User: The target is 2-iminobutanoate/2-iminopropanoate deaminase: MSSIIRKIINTSKAPAAIGPYSQAVVVDRTMYVSGQLGMDPASGQLVEGGVQAQTKQALVNMGEILKEAGCGYDSVVKTTVLLADMNDFVSVNDVYKTFFSSSFPARAAYQVAALPRGGLVEIEAVAVLGPLTEVS

The starting antibody Fv, with heavy (HC) and light (LC) chains each numbered sequentially, is: VH: QVQLQESGPGLVKPSQTLSLTCSFSGFSGSDTNYAVGWIRQPSGKGLEWLAYIVNEERAYYNPSLKSRLTISKDTSKNQVSLKITSVTAADTAVYFCARIYDYTSDYWGQGTLVTVSS VL: DIQMTQSTSSLSASVGDRVTITCRASQRINNYLAWYQQKPGKAVKLLIYYASSLYSGVPSRFSGSGSGTDYTLTISSLQQEDFATYFCQQYLNLPFTFGQGTKLEIK

Predicted complex (target, then binder):
Amino acid sequence: MSSIIRKIINTSKAPAAIGPYSQAVVVDRTMYVSGQLGMDPASGQLVEGGVQAQTKQALVNMGEILKEAGCGYDSVVKTTVLLADMNDFVSVNDVYKTFFSSSFPARAAYQVAALPRGGLVEIEAVAVLGPLTEVS
Amino acid sequence: QVQLQESGPGLVKPSQTLSLTCSFSGFSGSDTNYAVGWIRQPSGKGLEWLAYIVNEERAYYNPSLKSRLTISKDTSKNQVSLKITSVTAADTAVYFCARIYDYTSDYWGQGTLVTVSS
Amino acid sequence: DIQMTQSTSSLSASVGDRVTITCRASQRINNYLAWYQQKPGKAVKLLIYYASSLYSGVPSRFSGSGSGTDYTLTISSLQQEDFATYFCQQYLNLPFTFGQGTKLEIK
């Protein structure tokens, strides 16, 4: 019985994982993407423009990590959306829906006591690598 | 065991470029879970953060000094370099390099004194 | 830039004393506050991170507290090796900034 392969994903086009974590980990065909903040990888700071700008940047960061693993947003089957304030949920959805197609990921969304770096939103994901066939 | 050591010229003339090197061991220069940064301390004064680098594409600078600073990393040599252009007497300080993990400086070098004197 | 102020530049104490060093930020820093110890000729040491978390290998007589803009380093029973200069640092926003330092001297 061969060992299970674990691959660490690391791209300079998303915020560096400075600390005890990886941007993403792939085991077999399953990819676990760390929670993404609305942080500009070039400046190392949260983007200006409030929760919608942070949501866009978080999903752009996720996209770069997915691309490094050879996949995209259509490979994402689960997201978790962490909010500083549930009153932002509709505003976050308005941006979120532009990144995912008609086959939306399963999702949890909830408010937390605080997010790292004072972020307004954090989004983590699970993706499945390889072509997905939609069935009805 | 993590160790960092600074090396520099000791004495630099005004208007020249100050070049510093940090050599480190106990962690790999290719490991992007760590950054290496530079902090300086003028005599009898507080500490001033200058820059840190994760890799060649991820360098961050103190905005007040950014036009004069260049940080670079040689991962094969486990070395980080800092250049400060157009130095003046205000750049006289002890220069430290440090490892950054979870955005705090958990291991420091012992520092190297650089004097800017005509 | 977030300014960090240590209102006391020098403090005299005896071995066994309880010592408190304060640090104030110019704006809220969400507990992104570290404490460092500096001795002449030696590498600076990280003591406390995230306002109150003790760094590995640091003696338990050191503790940190505070929130918002006001933070405190406490040494519960001062030892001979604790005479040093202590700096706070915020690491919420770039540029990361330090307090001016508090020198702890033998009485």

All structures and outcomes here are model predictions, untested by experiment.

Would the LC N30L variant be expected to outcompete the starting antibody for the target?

Expert: Yes, plausibly it would. In CDR-L1, asparagine only grazes target G118, while leucine brushes both R117 and G118. A nonpolar side chain may suit this edge better, though the contacts are slight. This variant becomes the parent sequence.

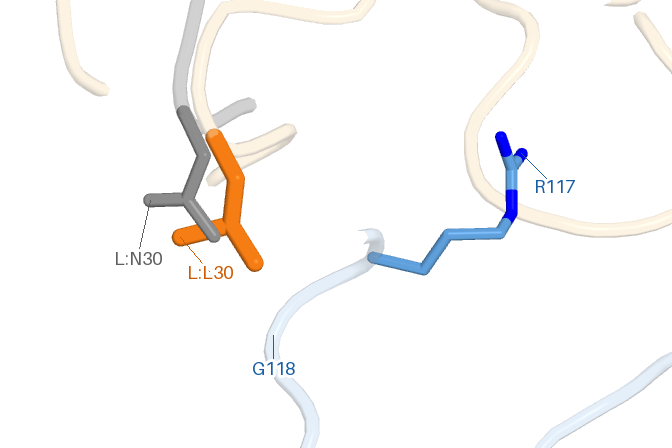
LC N30L is shown with the old side chain gray, the new one orange, and target R117 and G118 blue. These views use one predicted model apiece and draw its polar contacts as dashes; the text counts only contacts that most of the models share.

User: With HC Y52H, V54P and D102N plus LC L30I, is predicted binding stronger or weaker?

Expert: Much weaker. In the parent sequence, HC V54 in CDR-H2 rests against target A16 and I18, while the other three make marginal contact. Proline might distort that loop, but the variant cannot be placed reliably on the target, so the cause is unresolved.

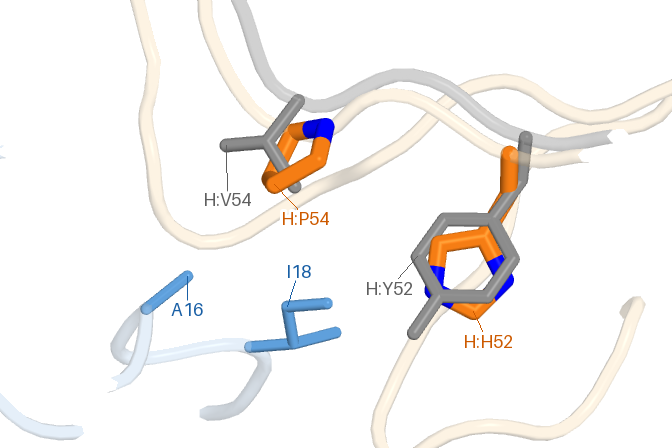
HC V54P and Y52H are shown with target A16 and I18.

User: Is the antibody predicted to bind worse after HC N33M?

Expert: Yes, worse. This CDR-H1 asparagine hydrogen-bonds to the backbone of target A17, G19 and Y21. Methionine keeps the backbone-to-backbone bond with G19 and lies against G19 and P20, but loses the side-chain bonds. HC T32's bond to target N10 and HC V54's contact with A16 also go. Nonpolar contact seems a poor substitute along this exposed backbone.

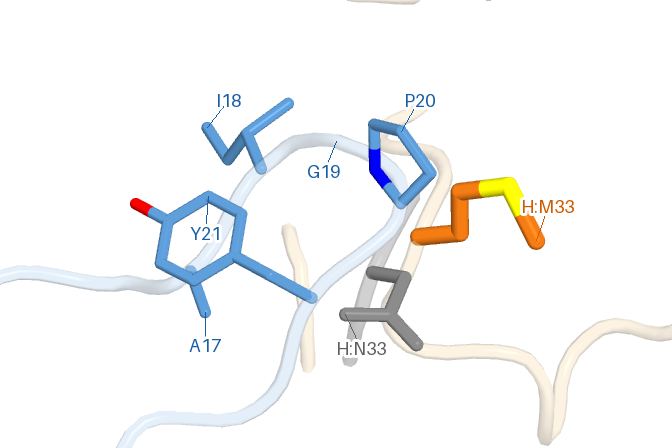
HC N33M is shown with target A17 through Y21.

User: Would HC Y52R with LC L94W be expected to outcompete the parent sequence?

Expert: No, plausibly it would lose badly. HC Y52 grazes target I18, whereas arginine finds no stable partner. In CDR-L3, L94 lies against target Q45 and makes a backbone hydrogen bond to it; tryptophan merely brushes it. HC V54 also loses target A16, and HC Y103 loses I18. A charge near that hydrophobic residue may be unwelcome, though neither mutation is isolated.

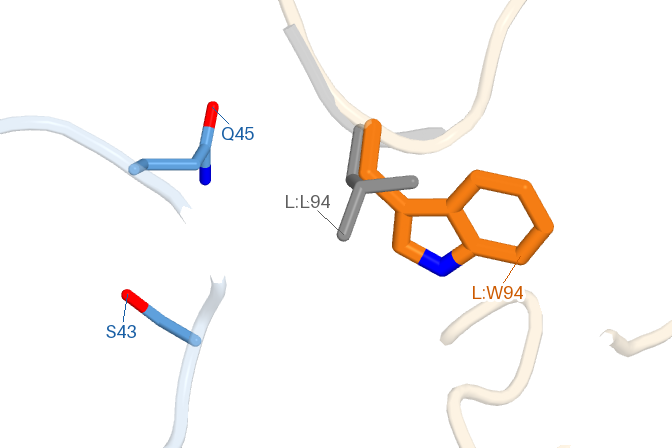
LC L94W is shown with target S43 and Q45.

User: Pick the word for predicted binding with HC R58Q and LC N93K: stronger or weaker?

Expert: Stronger. In CDR-H2, arginine bonds to the backbone of target T11; glutamine bonds to that of S12 and A14, retaining contact with S12 and A16. LC K93 grazes target Q45, as asparagine does, and also R117. Glutamine may fit this loop more neatly, but arginine makes those same bonds in the starting antibody, so the credit is uncertain. Both mutations join the parent sequence.

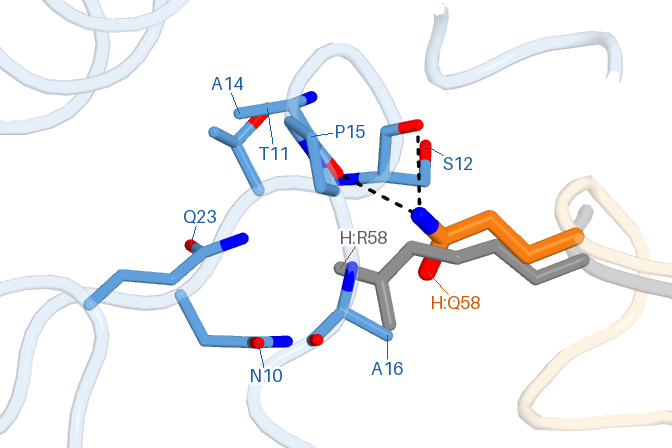
HC R58Q is shown with target T11, S12, A14 and A16.

User: Does LC L94F make it a worse binder in the predictions?

Expert: No, it binds about the same. Phenylalanine only skims target Q45, giving up leucine's close contact and backbone hydrogen bond, which suggests these contribute little. The parent sequence keeps leucine.

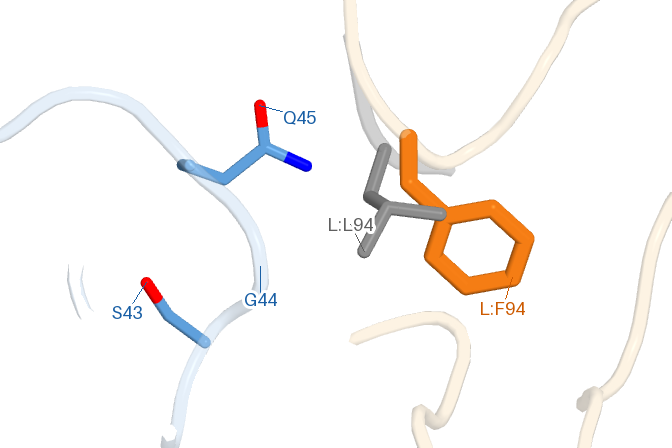
LC L94F is shown with target S43, G44 and Q45.

User: Would the HC Y103R variant be predicted to outcompete the parent sequence?

Expert: No, plausibly it would lose by a wide margin. This CDR-H3 tyrosine covers target I18. Arginine instead lies against target R117, bringing two positive charges together, and the backbone bonds from LC Y91 to R117 and LC L94 to Q45 disappear. Repulsion and lost hydrophobic contact probably both contribute.

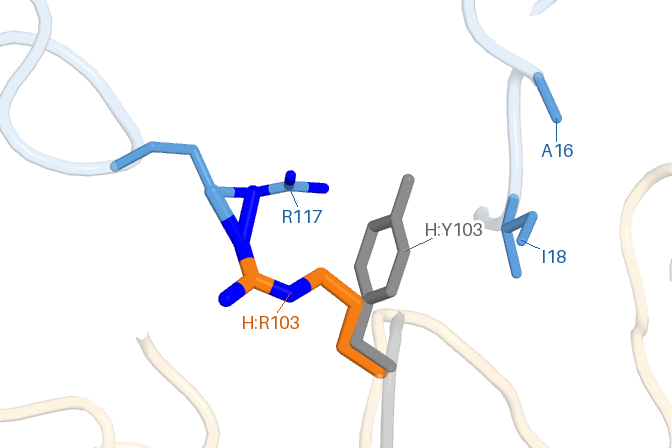
HC Y103R is shown with target A16, I18 and R117.

User: Is modelled binding stronger or weaker with HC T32I, Y60W and I100V plus LC Y32G?

Expert: Far weaker. LC glycine loses the tyrosine's contact with target R117 and its bond to that backbone. HC I32 touches target N10 without threonine's hydrogen bond, and HC V100, like isoleucine, grazes I18. HC W60 keeps tyrosine's contacts with target P41, S43 and G44, adding A16 and I18.

Elsewhere, new contacts form with target I18, G44 and G118, but HC Q58 loses its S12 bond and HC Y103 leaves I18. The extra packing apparently cannot offset the losses.

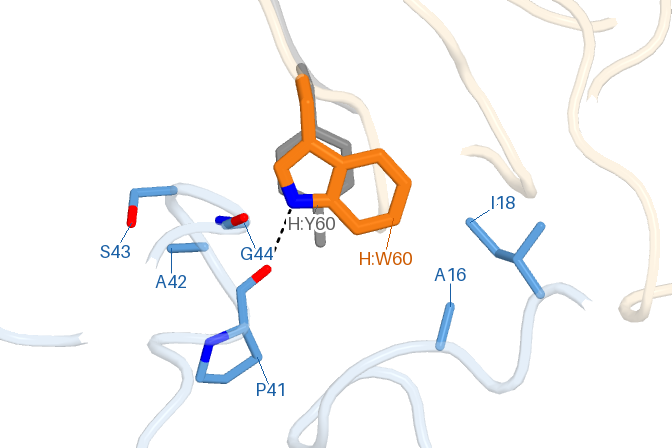
HC Y60W is shown with target A16, I18 and P41 through G44.

User: Is predicted binding worse after HC Y60F and LC Y32L?

Expert: Yes, it is worse. HC F60 in CDR-H2 still rests on target S43 and G44, and LC L32 on R117, but the tyrosines' bonds to the P41 and R117 backbones vanish. Although HC Y103 gains contact with R117, at least one of those hydroxyls seems to matter.

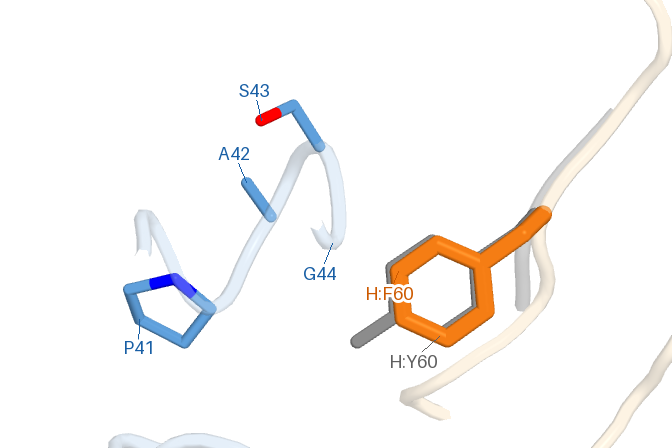
HC Y60F is shown with target P41 through G44.

User: Would HC D31S, Y101F and S105F with LC Y55Q be expected to outcompete the parent sequence?

Expert: Yes, plausibly it would. In CDR-H3, F101 lies against target G19 and P20 just as tyrosine does, suggesting the ring suffices. The other three positions have no lasting target contact before or after, so the contacts do not explain the gain. All four mutations are carried forward.

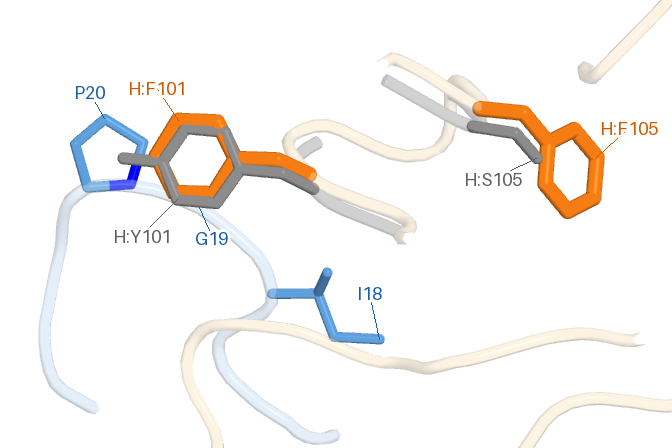
HC Y101F and S105F are shown with target I18, G19 and P20.

User: Which describes predicted binding with HC E57Q, I100W and Y103W plus LC Y32W: stronger or weaker?

Expert: Weaker, by a lot. HC Q57 touches target S12 but loses glutamate's hydrogen bond. HC W100 presses on target I18, which isoleucine only grazes, while HC W103 shifts from I18 to R117. LC W32 covers target P116 and R117 without tyrosine's hydrogen bond, and HC D102 gains contact with P20. Three tryptophans may crowd the site, and the missing bonds may add to the cost.

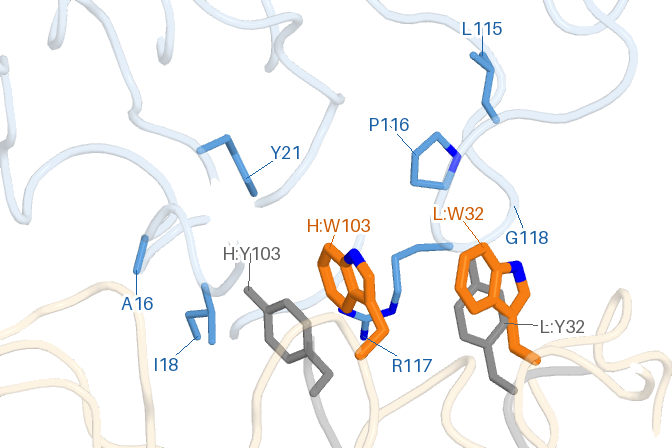
LC Y32W and HC Y103W are shown with target I18, P116 and R117.

User: Is it a worse predicted binder after HC A35G, Y52F, I100L and D102T?

Expert: No, about the same. HC L100 sits closer against target I18 than isoleucine does. The other three still only brush I18, with position 102 also skimming G19 and P20. These peripheral positions seem to tolerate modest changes. The parent sequence stays.

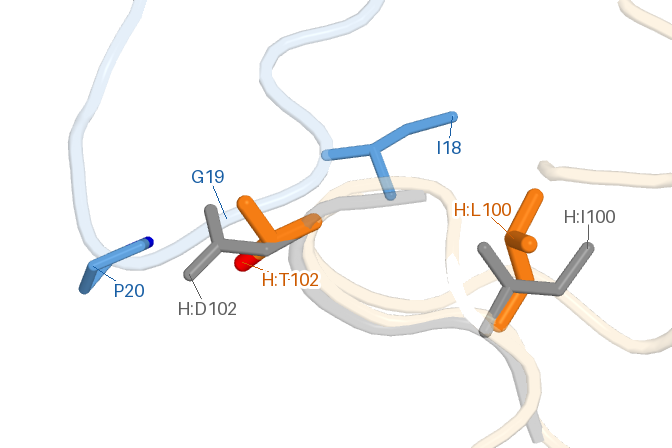
HC D102T and I100L are shown with target I18, G19 and P20.

User: Would the LC Y91D variant outcompete the parent sequence?

Expert: Plausibly not; they look evenly matched in the predictions. Either residue at this CDR-L3 position bonds to target R117 through its own backbone, which probably explains why the swap matters little. No salt bridge appears, and tyrosine is retained.

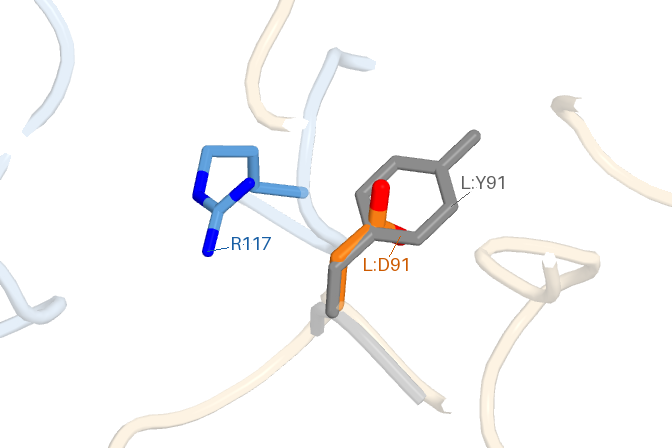
LC Y91D is shown with target R117.

User: With HC N33I, A35M and Y103A plus LC Y32Q, is computed binding stronger or weaker?

Expert: Much weaker. The mutations remove HC N33's hydrogen-bonding amide, HC Y103's ring on target I18 and LC Y32's ring on R117, while enlarging HC A35 beside I18. Those losses could account for it, but the modelled complex is too uncertain to assign new contacts.

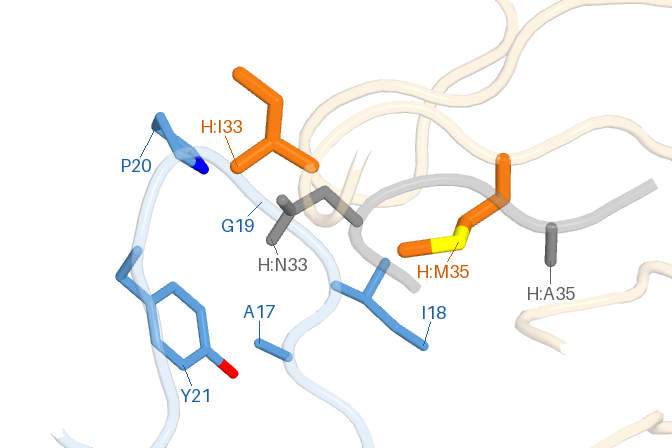
HC N33I and A35M are shown with target A17 through Y21.

User: Is the antibody expected to bind worse after HC Y60W and LC L94I?

Expert: Yes, worse. Tryptophan bonds to the backbone of target A42 instead of P41 and loses tyrosine's fit against S43 and G44. LC I94 skims target S43 and Q45 without leucine's backbone bond. HC V54's contact with target A16 and HC Q58's bond to S12 also go. The larger ring may displace CDR-H2, though its effect is not isolated.

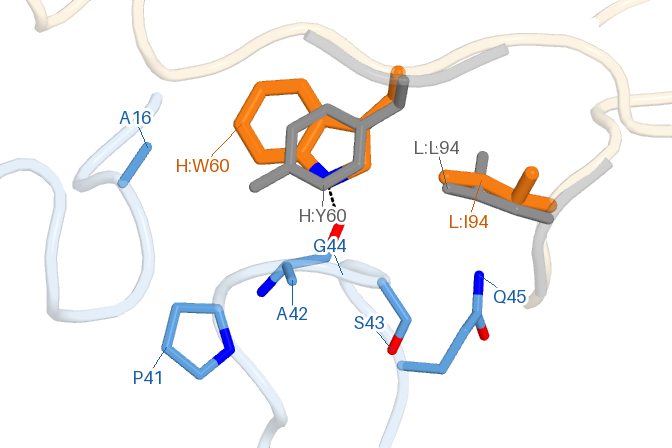
HC Y60W and LC L94I are shown with target A16 and P41 through Q45.

User: Which design comes out best overall?

Expert: The one carrying HC D31S, R58Q, Y101F and S105F with LC N30L, Y55Q and N93K. It is predicted to bind far better than the start, with a confidently modelled interface.

Its sequence is: VH: QVQLQESGPGLVKPSQTLSLTCSFSGFSGSSTNYAVGWIRQPSGKGLEWLAYIVNEEQAYYNPSLKSRLTISKDTSKNQVSLKITSVTAADTAVYFCARIFDYTFDYWGQGTLVTVSS VL: DIQMTQSTSSLSASVGDRVTITCRASQRILNYLAWYQQKPGKAVKLLIYYASSLQSGVPSRFSGSGSGTDYTLTISSLQQEDFATYFCQQYLKLPFTFGQGTKLEIK

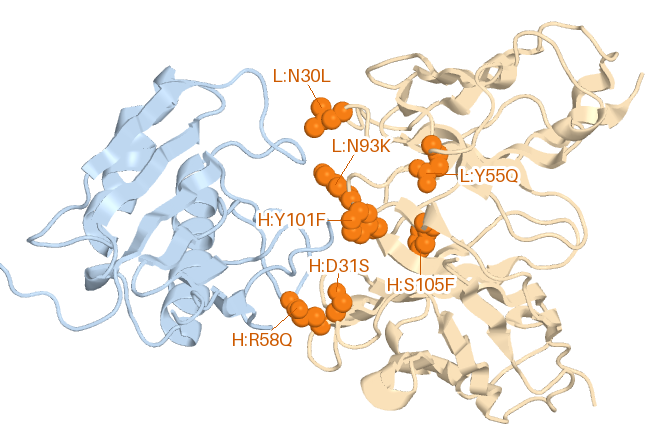
The final complex shows the target pale blue, the antibody pale orange and the mutated side chains as orange spheres.

User: What does this target want from a binder?

Expert: The predictions favor hydrogen bonds to its exposed loop backbone: asparagine at HC 33 for target A17, G19 and Y21, glutamine at HC 58 for S12 and A14, and tyrosines at HC 60 and LC 32 for P41 and R117. HC T32 and E57 supply polar partners for target N10 and S12, and the backbones of LC 91 and 92 hold R117.

They also favor nonpolar cover, with HC V54 on target A16 and I18, HC Y103 on I18, an aromatic HC 101 on G19 and P20, and leucine at LC 30 on the rim. Single mutations support HC N33, HC Y103 and LC L30; the other preferences rest on contacts and combined changes.

The predictions argue against positive charge at HC 103, near target R117, against adding several bulky rings together, and against trading the hydrogen bonds of HC N33, HC Y60 and LC Y32 for packing alone.